User: How can a nanobody grip a helical surface where greasy side chains lie among charged and polar ones? My target is an Hpt domain-containing protein from Succinimonas, possibly just one domain of it.

Target: MNNIDNINKKYIDETVGITGAEPFTAALGLFRTQVSEYIASCRTYFRKGEYEEAGRELHKIKGAASSIGLSRLAVKAKEMELSLLEKRENYPFDPEIAAFNELVVQDEATLGQYLKSFPE

Starting nanobody: QVKLQESGGGLVQPGESLTLSCAVSVRIDDVVVAGWYRQAPGKQREMVASIFIRGGPKYLDSVKGRFTVSRDNTKNTVKLQMNSLKPEDTAIYYCNAMVLRDGRSGHYWGQGTQVTVSS

Predicted structure:
Amino acid sequence: MNNIDNINKKYIDETVGITGAEPFTAALGLFRTQVSEYIASCRTYFRKGEYEEAGRELHKIKGAASSIGLSRLAVKAKEMELSLLEKRENYPFDPEIAAFNELVVQDEATLGQYLKSFPE
Amino acid sequence: QVKLQESGGGLVQPGESLTLSCAVSVRIDDVVVAGWYRQAPGKQREMVASIFIRGGPKYLDSVKGRFTVSRDNTKNTVKLQMNSLKPEDTAIYYCNAMVLRDGRSGHYWGQGTQVTVSS
């Protein structure tokens, strides 16, 4: 099985060719914390019935994921944003977030391992 | 949208100094890493100096001891002090920053500033 399809290999390769891998490693080290903050905000807005604001938090996750080449996470975050805005109070928040967090663990590991494959 | 604005390039003689400045339109605390890259005609763009939010500066071997990168959190700028300039330092110098912040996350480049060192 090849998890590399879950990240934007072309973008990472091109950028690492110029900057080295260290900028991506540094950003990845901050990613999980930042995503957790956006999820917490998203949950608060959702519970208050503020669905536009909740959707904006998911949009921030999409942007953060895209910026470091976590393309599967970016696509999933966008799908969740659109689904939340469509379904509103009927959006299955807890199952969707739990599934998303499982993908975060997997794709962070994939990117982290991939970045180690570049020369120092 | 994050904007990076370089300034300070120009034409100088060998041995002279220049200071490049890069104004960043977000708080520097939101910048995970910023740096200076250069591209001479016919060559690939290469890292000259970078500075990380959680680390010291890194330098291209050929500029160590001559160039110093720094950041000013109050002015939201990244600077490159270039001393003892050589003709081989002639290039377009680009500012680069990786930002991880809300709707502004991304990897941004400036438009570049020309540095020419001639005898």

Advisor: It has to cover nonpolar surface while leaving polar groups a partner or access to water. At the start, binder framework residues Tyr37, Arg45 and Trp109 gather around target Ile18, while the three CDR loops reach across the helices. Numbering is sequential along each chain, not an antibody scheme. All structures and binding outcomes here are computed, not measured. Each variant mutates the best binder so far, called the template.

User: Binder Phe52 rests on target Glu22 and Ala26, Asp102 hydrogen-bonds to target Tyr38 and touches Lys60, Ser105 grazes the surface, and His107 meets target Thr15 and Thr19. Is F52I/D102N/S105A/H107Y worth synthesizing for tighter binding?

Advisor: No, it is predicted to bind worse. Its placement on the target is uncertain, so the loss cannot be traced to a contact.

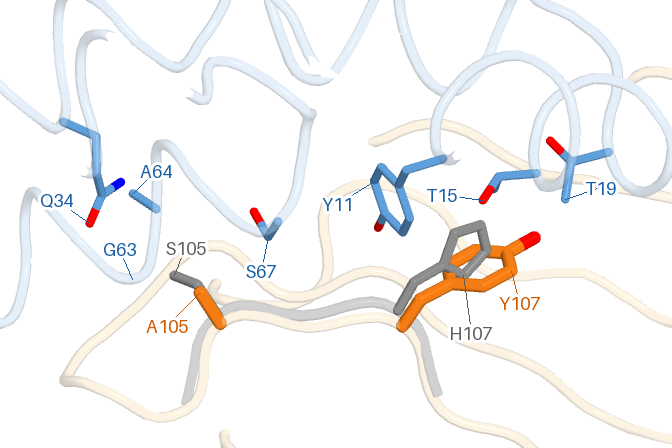
H107Y and S105A, with old side chains gray and new ones orange, beside target residues in blue, including Thr15, Thr19 and Ser67. Throughout, dashed lines are the polar contacts of just the one model drawn; the discussion ignores those that don't recur across predictions.

User: Binder Leu100, in CDR3, nestles against target Ala27, Leu30, Gln34 and Ala64, with a backbone hydrogen bond to Gln34. With F52M/L100D, does the binder become less sticky?

Advisor: Yes, less sticky in the prediction. No reliable structure emerges, but putting a carboxylate among mostly nonpolar neighbors is plausibly costly.

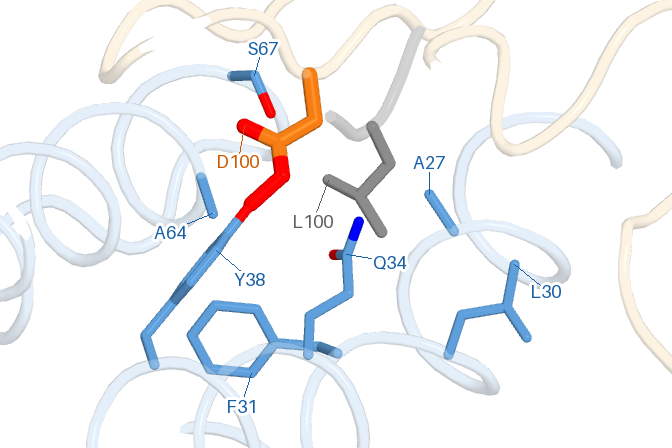
L100D with target Ala27, Leu30, Phe31 and Gln34.

User: Binder Arg101 only brushes target Gln34 and Tyr38. How does F52Y/R101H/D102I/S105Y stack up against the template?

Advisor: Behind it, as modelled, and without a dependable binding geometry. Isoleucine cannot make aspartate's side-chain hydrogen bond, though any of the mutations could be responsible.

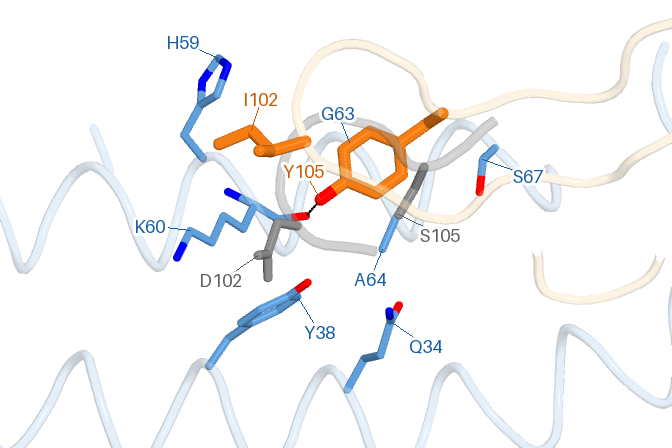
S105Y and D102I with target Tyr38, Lys60 and Ser67.

User: Binder Val33 and Met98 both touch target Pro23, and the methionine also reaches target Ile68. What's the binding outcome of V33I/M98F/L100N/R101I?

Advisor: A large predicted reduction. The new contacts are unresolved; a polar asparagine in leucine's greasy niche may contribute.

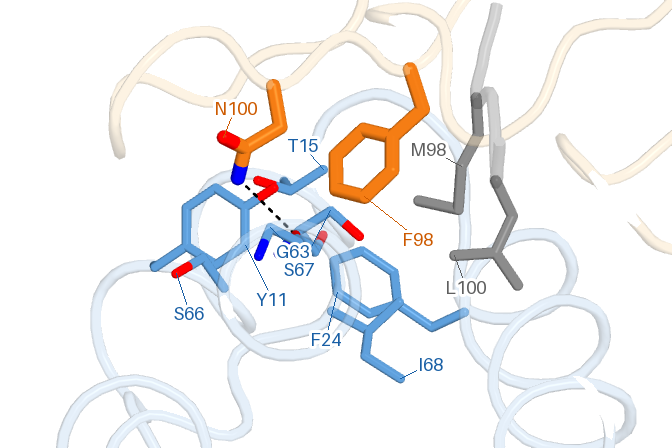
M98F and L100N with target Phe24, Ser67 and Ile68.

User: Binder Lys58, in CDR2, forms a salt bridge with target Glu22. Is K58R/L100F worth making?

Advisor: No, weaker binding is expected. The mutations preserve charge and hydrophobicity, respectively, but without a trustworthy structure the cause stays open.

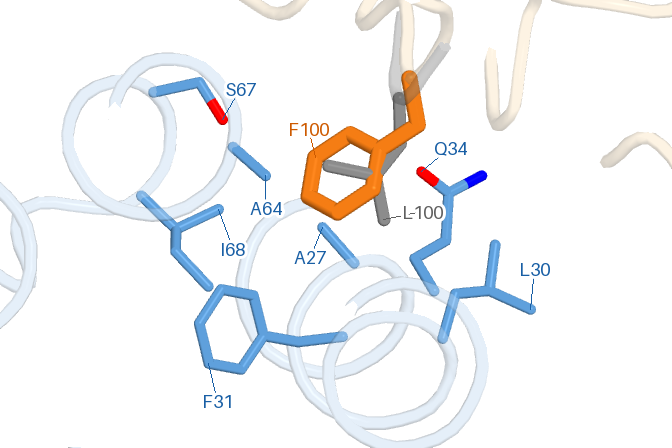
L100F with target Ala27, Leu30, Phe31 and Ile68.

User: Binder Val32, in CDR1, lies against target Ala26 and Leu30. Does V32W make the binder less sticky?

Advisor: Yes, much less sticky by prediction, with no settled placement. Tryptophan's double ring is probably too large for the space valine occupies against the helix.

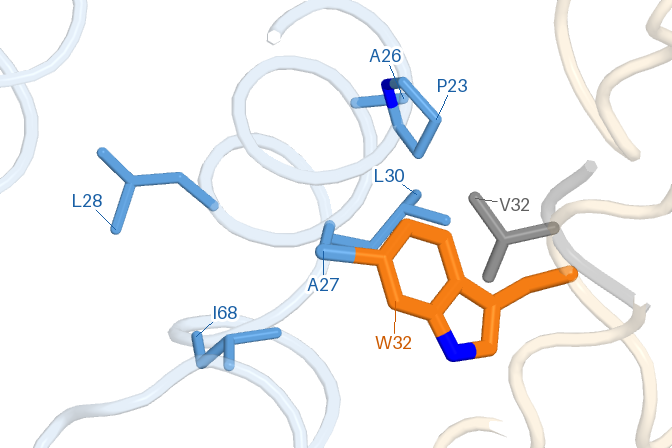
V32W with target Ala26, Ala27 and Leu30.

User: Returning to the leucine between target Ala27, Leu30 and Ala64, how does L100M compare with the template?

Advisor: Roughly level in computed binding, so the leucine stays. Methionine loses target Leu30 but keeps Ala27, Gln34, Ala64 and the backbone hydrogen bond. A flexible nonpolar chain of similar size seems an adequate substitute.

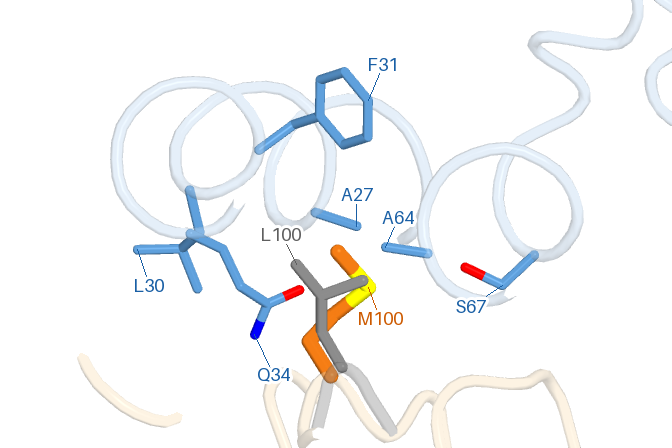
L100M with target Ala27, Leu30, Gln34 and Ala64.

User: Binder Gly103, in CDR3, hardly reaches target Lys60. What does G103L do to binding?

Advisor: It brings a large predicted improvement and becomes the template. Leucine lies against target His59 and Lys60. Although both are polar, a histidine's ring face and a lysine's carbon chain offer packing surface, which glycine presumably leaves unused.

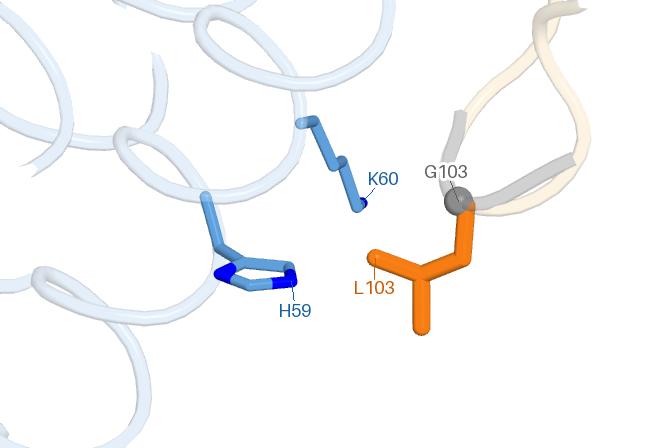
G103L with target His59 and Lys60.

User: In this template, binder Asn96 skims target Thr19, and Ser105 skims target Gly63, Ala64 and Ser67. Is F52L/N96R/L100V/S105G worth synthesizing?

Advisor: No, it is predicted to bind far worse, and its position on the target is unclear. Shortening binder Leu100 could matter, but this variant cannot separate the causes.

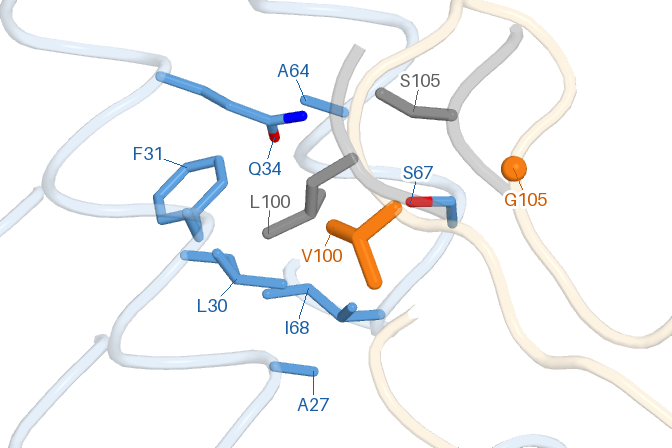
L100V and S105G with target Ala27, Leu30, Ala64 and Ser67.

User: Binder Phe52 still covers target Glu22 and Ala26, and Leu100 keeps its niche. Is F52T/L100F less sticky?

Advisor: Yes, far less, as computed. Threonine scarcely meets target Ala26, while the new phenylalanine reaches target Phe31 and Ile68 but gives up Leu30 and Ala64. Backbone hydrogen bonds to target Gln34 and Tyr38 disappear, suggesting that CDR3 is unseated in this combination.

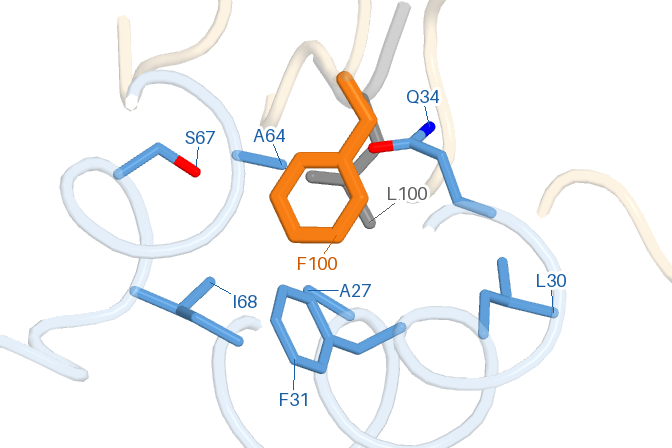
L100F with target Phe31, Gln34 and Ile68.

User: Binder His107 sits on target Thr15 and Thr19, and Asn96 just reaches the latter. How does N96L/H107R stack up?

Advisor: Behind the template in predicted binding. Leucine meets target Ile18, and arginine gains a salt bridge to target Glu14 plus hydrogen bonds to Thr15 and the Tyr11 backbone. However, binder Val32, Tyr37 and Arg45 lose target Ala26, Thr19 and Ile18, respectively. The new polar bonds may not repay the disturbed packing.

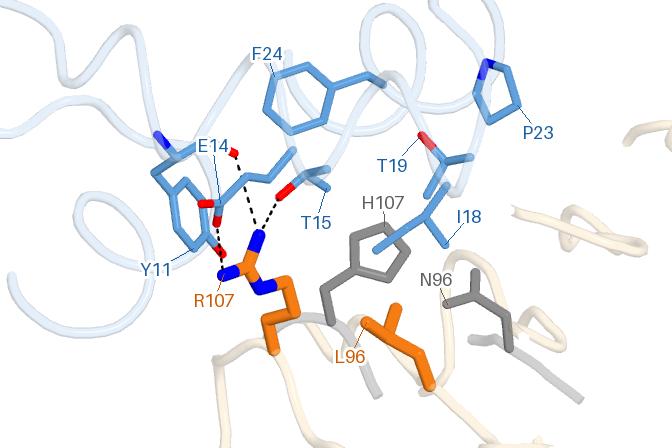
H107R and N96L with target Tyr11, Glu14, Thr15 and Ile18.

User: Binder Met98 now touches target Pro23, Ala27 and Ile68, beside the leucine's niche. What's the binding outcome of M98L/L100F?

Advisor: A large modelled reduction. Phenylalanine adds target Phe31 and Ile68 to its neighbors and keeps the backbone hydrogen bond. Yet binder Leu98 retains only target Pro23, and binder Arg45 leaves target Ile18. Those losses may outweigh the gain on this template.

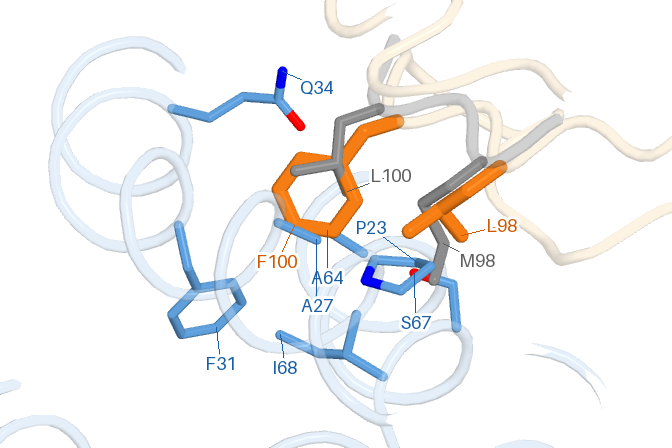
L100F and M98L with target Pro23, Ala27, Phe31 and Ile68.

User: Binder Asp102 has a salt bridge to target Lys60 and a backbone hydrogen bond to target Tyr38. Is D102I worth making?

Advisor: No, much weaker binding is expected. That backbone bond survives, but the salt bridge goes, as does binder Leu100's hydrogen bond to target Gln34. Despite new contacts from binder Arg101 and Ser105, the loop seems to miss its charged anchor.

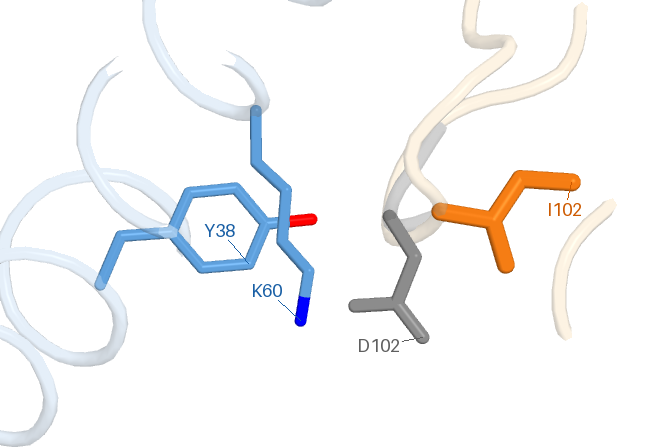
D102I with target Tyr38 and Lys60.

User: Binder Val33 contacts target Pro23, and Leu103 contacts target His59 and Lys60. Does V33L/L103M reduce stickiness?

Advisor: Yes, the predicted drop is large. Both positions keep their partners, and binder Leu33 adds target Thr19, but binder Val32, Tyr37 and Arg45 lose contacts as others form. Extra bulk at position 33 might shift the interface, though neither mutation is tested alone.

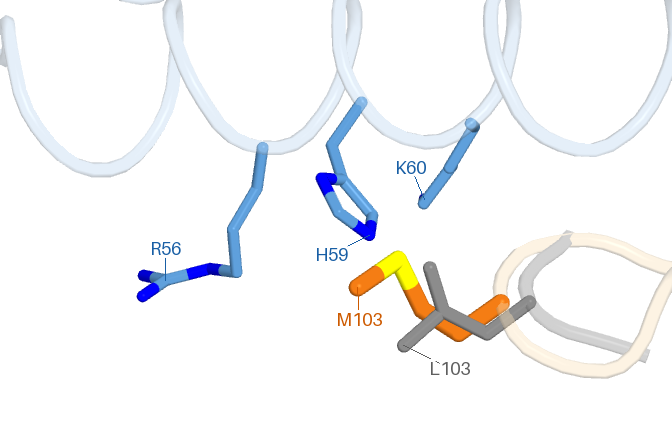
L103M with target Arg56, His59 and Lys60.

User: D102Y/S105Y replaces the aspartate paired with target Lys60 and the serine near target Gly63. Where does it stand against the template?

Advisor: Far behind, by prediction, with no convincing bound arrangement. Losing the negative charge is a likely cost, and the rings may also crowd the loop.

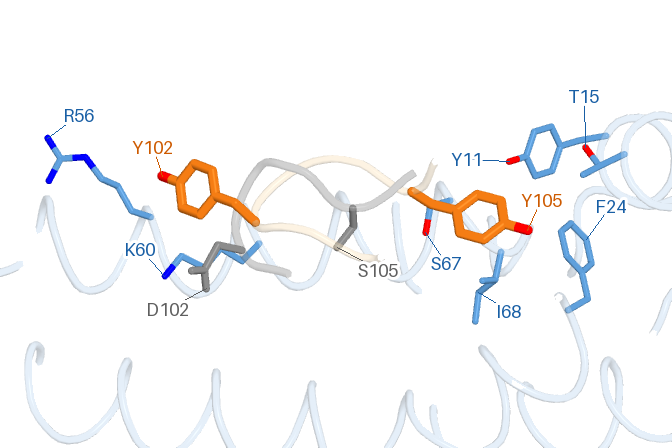
S105Y and D102Y with target Phe24, Arg56, Lys60 and Ser67.

User: What's the outcome of L100V alone, at the leucine touching target Ala27, Leu30 and Ala64?

Advisor: A large reduction in computed binding. The contacts cannot be assigned reliably, but valine is shorter and branches next to the backbone, so it probably cannot reach as leucine and methionine do.

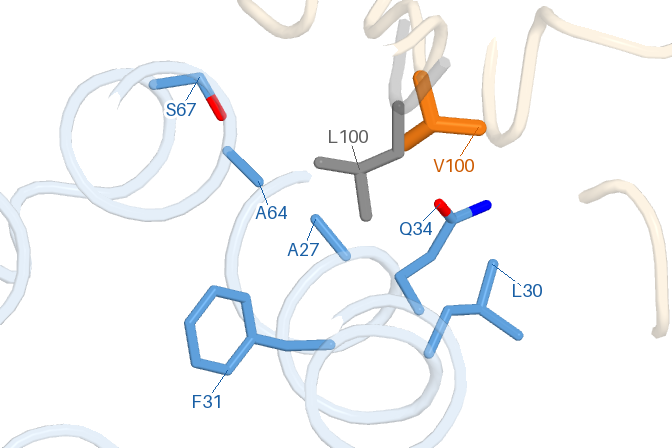
L100V laid onto the earlier design's pose, with target Ala27, Leu30 and Ala64.

User: F52L/M98L/R101H/L103G alters side chains facing target Glu22, Pro23, Tyr38 and His59, respectively. Is it worth synthesizing?

Advisor: No, it is expected to bind far worse, and its geometry is uncertain. Restoring glycine at binder position 103 undoes the earlier gain, which probably explains part of the loss.

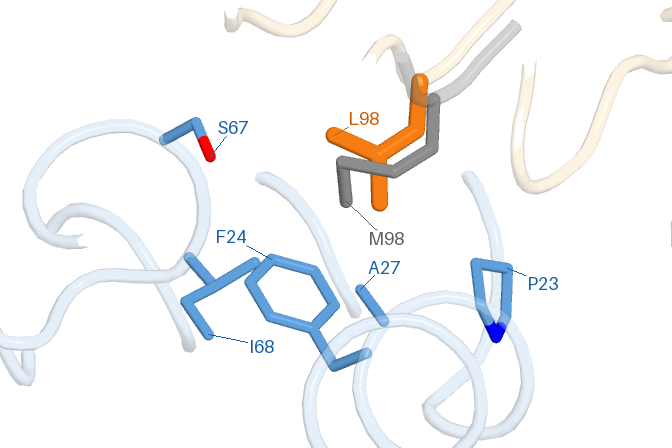
M98L with target Pro23, Phe24, Ala27 and Ile68.

User: Binder Val33 leans on target Pro23, and Phe52 on target Glu22 and Ala26. With V33S/F52T, does the binder become less sticky?

Advisor: No, it is predicted to become stickier, and both mutations enter the template. Serine keeps target Pro23 and threonine keeps only target Glu22, while binder Val32 loses target Leu30. These contacts do not explain the gain, and neither mutation can take sole credit.

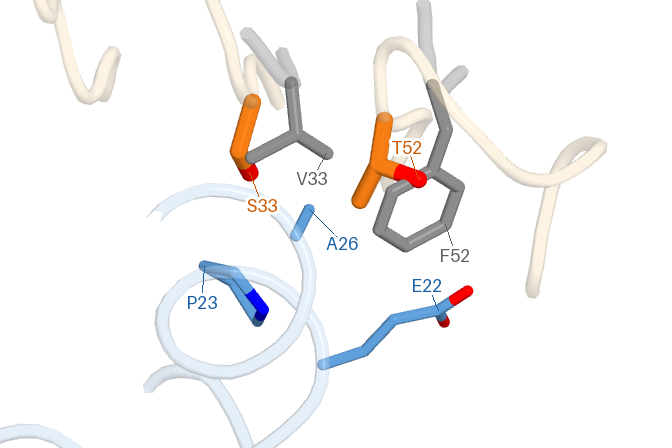
F52T and V33S with target Glu22, Pro23 and Ala26.

User: Binder Arg54 grazes target Ala26 and Gly29, and binder Arg104 has no lasting contact. Met98 now meets target Pro23, Phe24 and Ile68, with Leu100 in its usual niche. How does R54G/M98L/L100F/R104D stack up?

Advisor: Ahead in predicted binding, so it becomes the template. Binder Phe100 contacts target Ala27, Leu30, Phe31, Gln34, Ala64 and Ile68, keeping the backbone hydrogen bond. Binder Leu98 holds target Pro23, His107 gains target Phe24, and binder Gly54 and Asp104 have no stable partners. Since M98L/L100F fares poorly on the previous template, context seems to matter: the smaller binder residues at 33 and 52, or replacement of the arginines, may help.

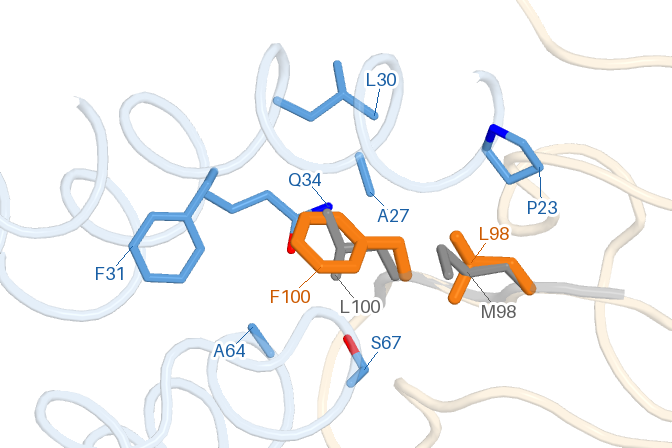
L100F and M98L with target Pro23, Leu30, Phe31 and Gln34.

User: Which design is best overall?

Advisor: This template, carrying V33S, F52T, R54G, M98L, L100F, G103L and R104D. It is predicted to bind far better than the start, with a confidently modelled interface.

Final nanobody: QVKLQESGGGLVQPGESLTLSCAVSVRIDDVVSAGWYRQAPGKQREMVASITIGGGPKYLDSVKGRFTVSRDNTKNTVKLQMNSLKPEDTAIYYCNALVFRDLDSGHYWGQGTQVTVSS

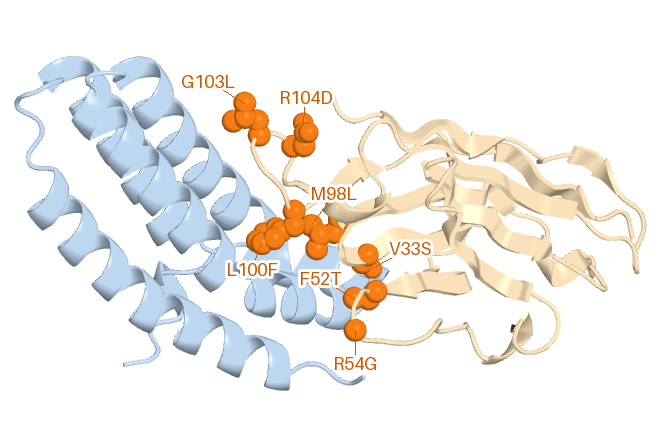
The whole final complex, with the target pale blue, the binder pale orange and side chains that differ from the start as orange spheres.

User: What does this target want from a binder?

Advisor: The predictions favor a CDR3 that combines nonpolar packing with a charged anchor. Binder position 100 needs a hydrophobic side chain long enough to reach between target Ala27 and Ala64: leucine, methionine or, in a suitable background, phenylalanine. Binder Asp102 pairs with target Lys60, and binder Leu103, the only gain isolated to one mutation, covers target His59 and Lys60. Backbone hydrogen bonds to target Gln34 and Tyr38 appear to seat this loop.

Elsewhere, the favored design keeps a compact Val32, pairs small polar residues at binder positions 33 and 52, and preserves both binder Lys58's salt bridge to target Glu22 and the framework packing around target Ile18. The predictions argue against great bulk at binder position 32, short or polar side chains at 100, removing the charge at 102, and adding contacts at the expense of the framework's packing.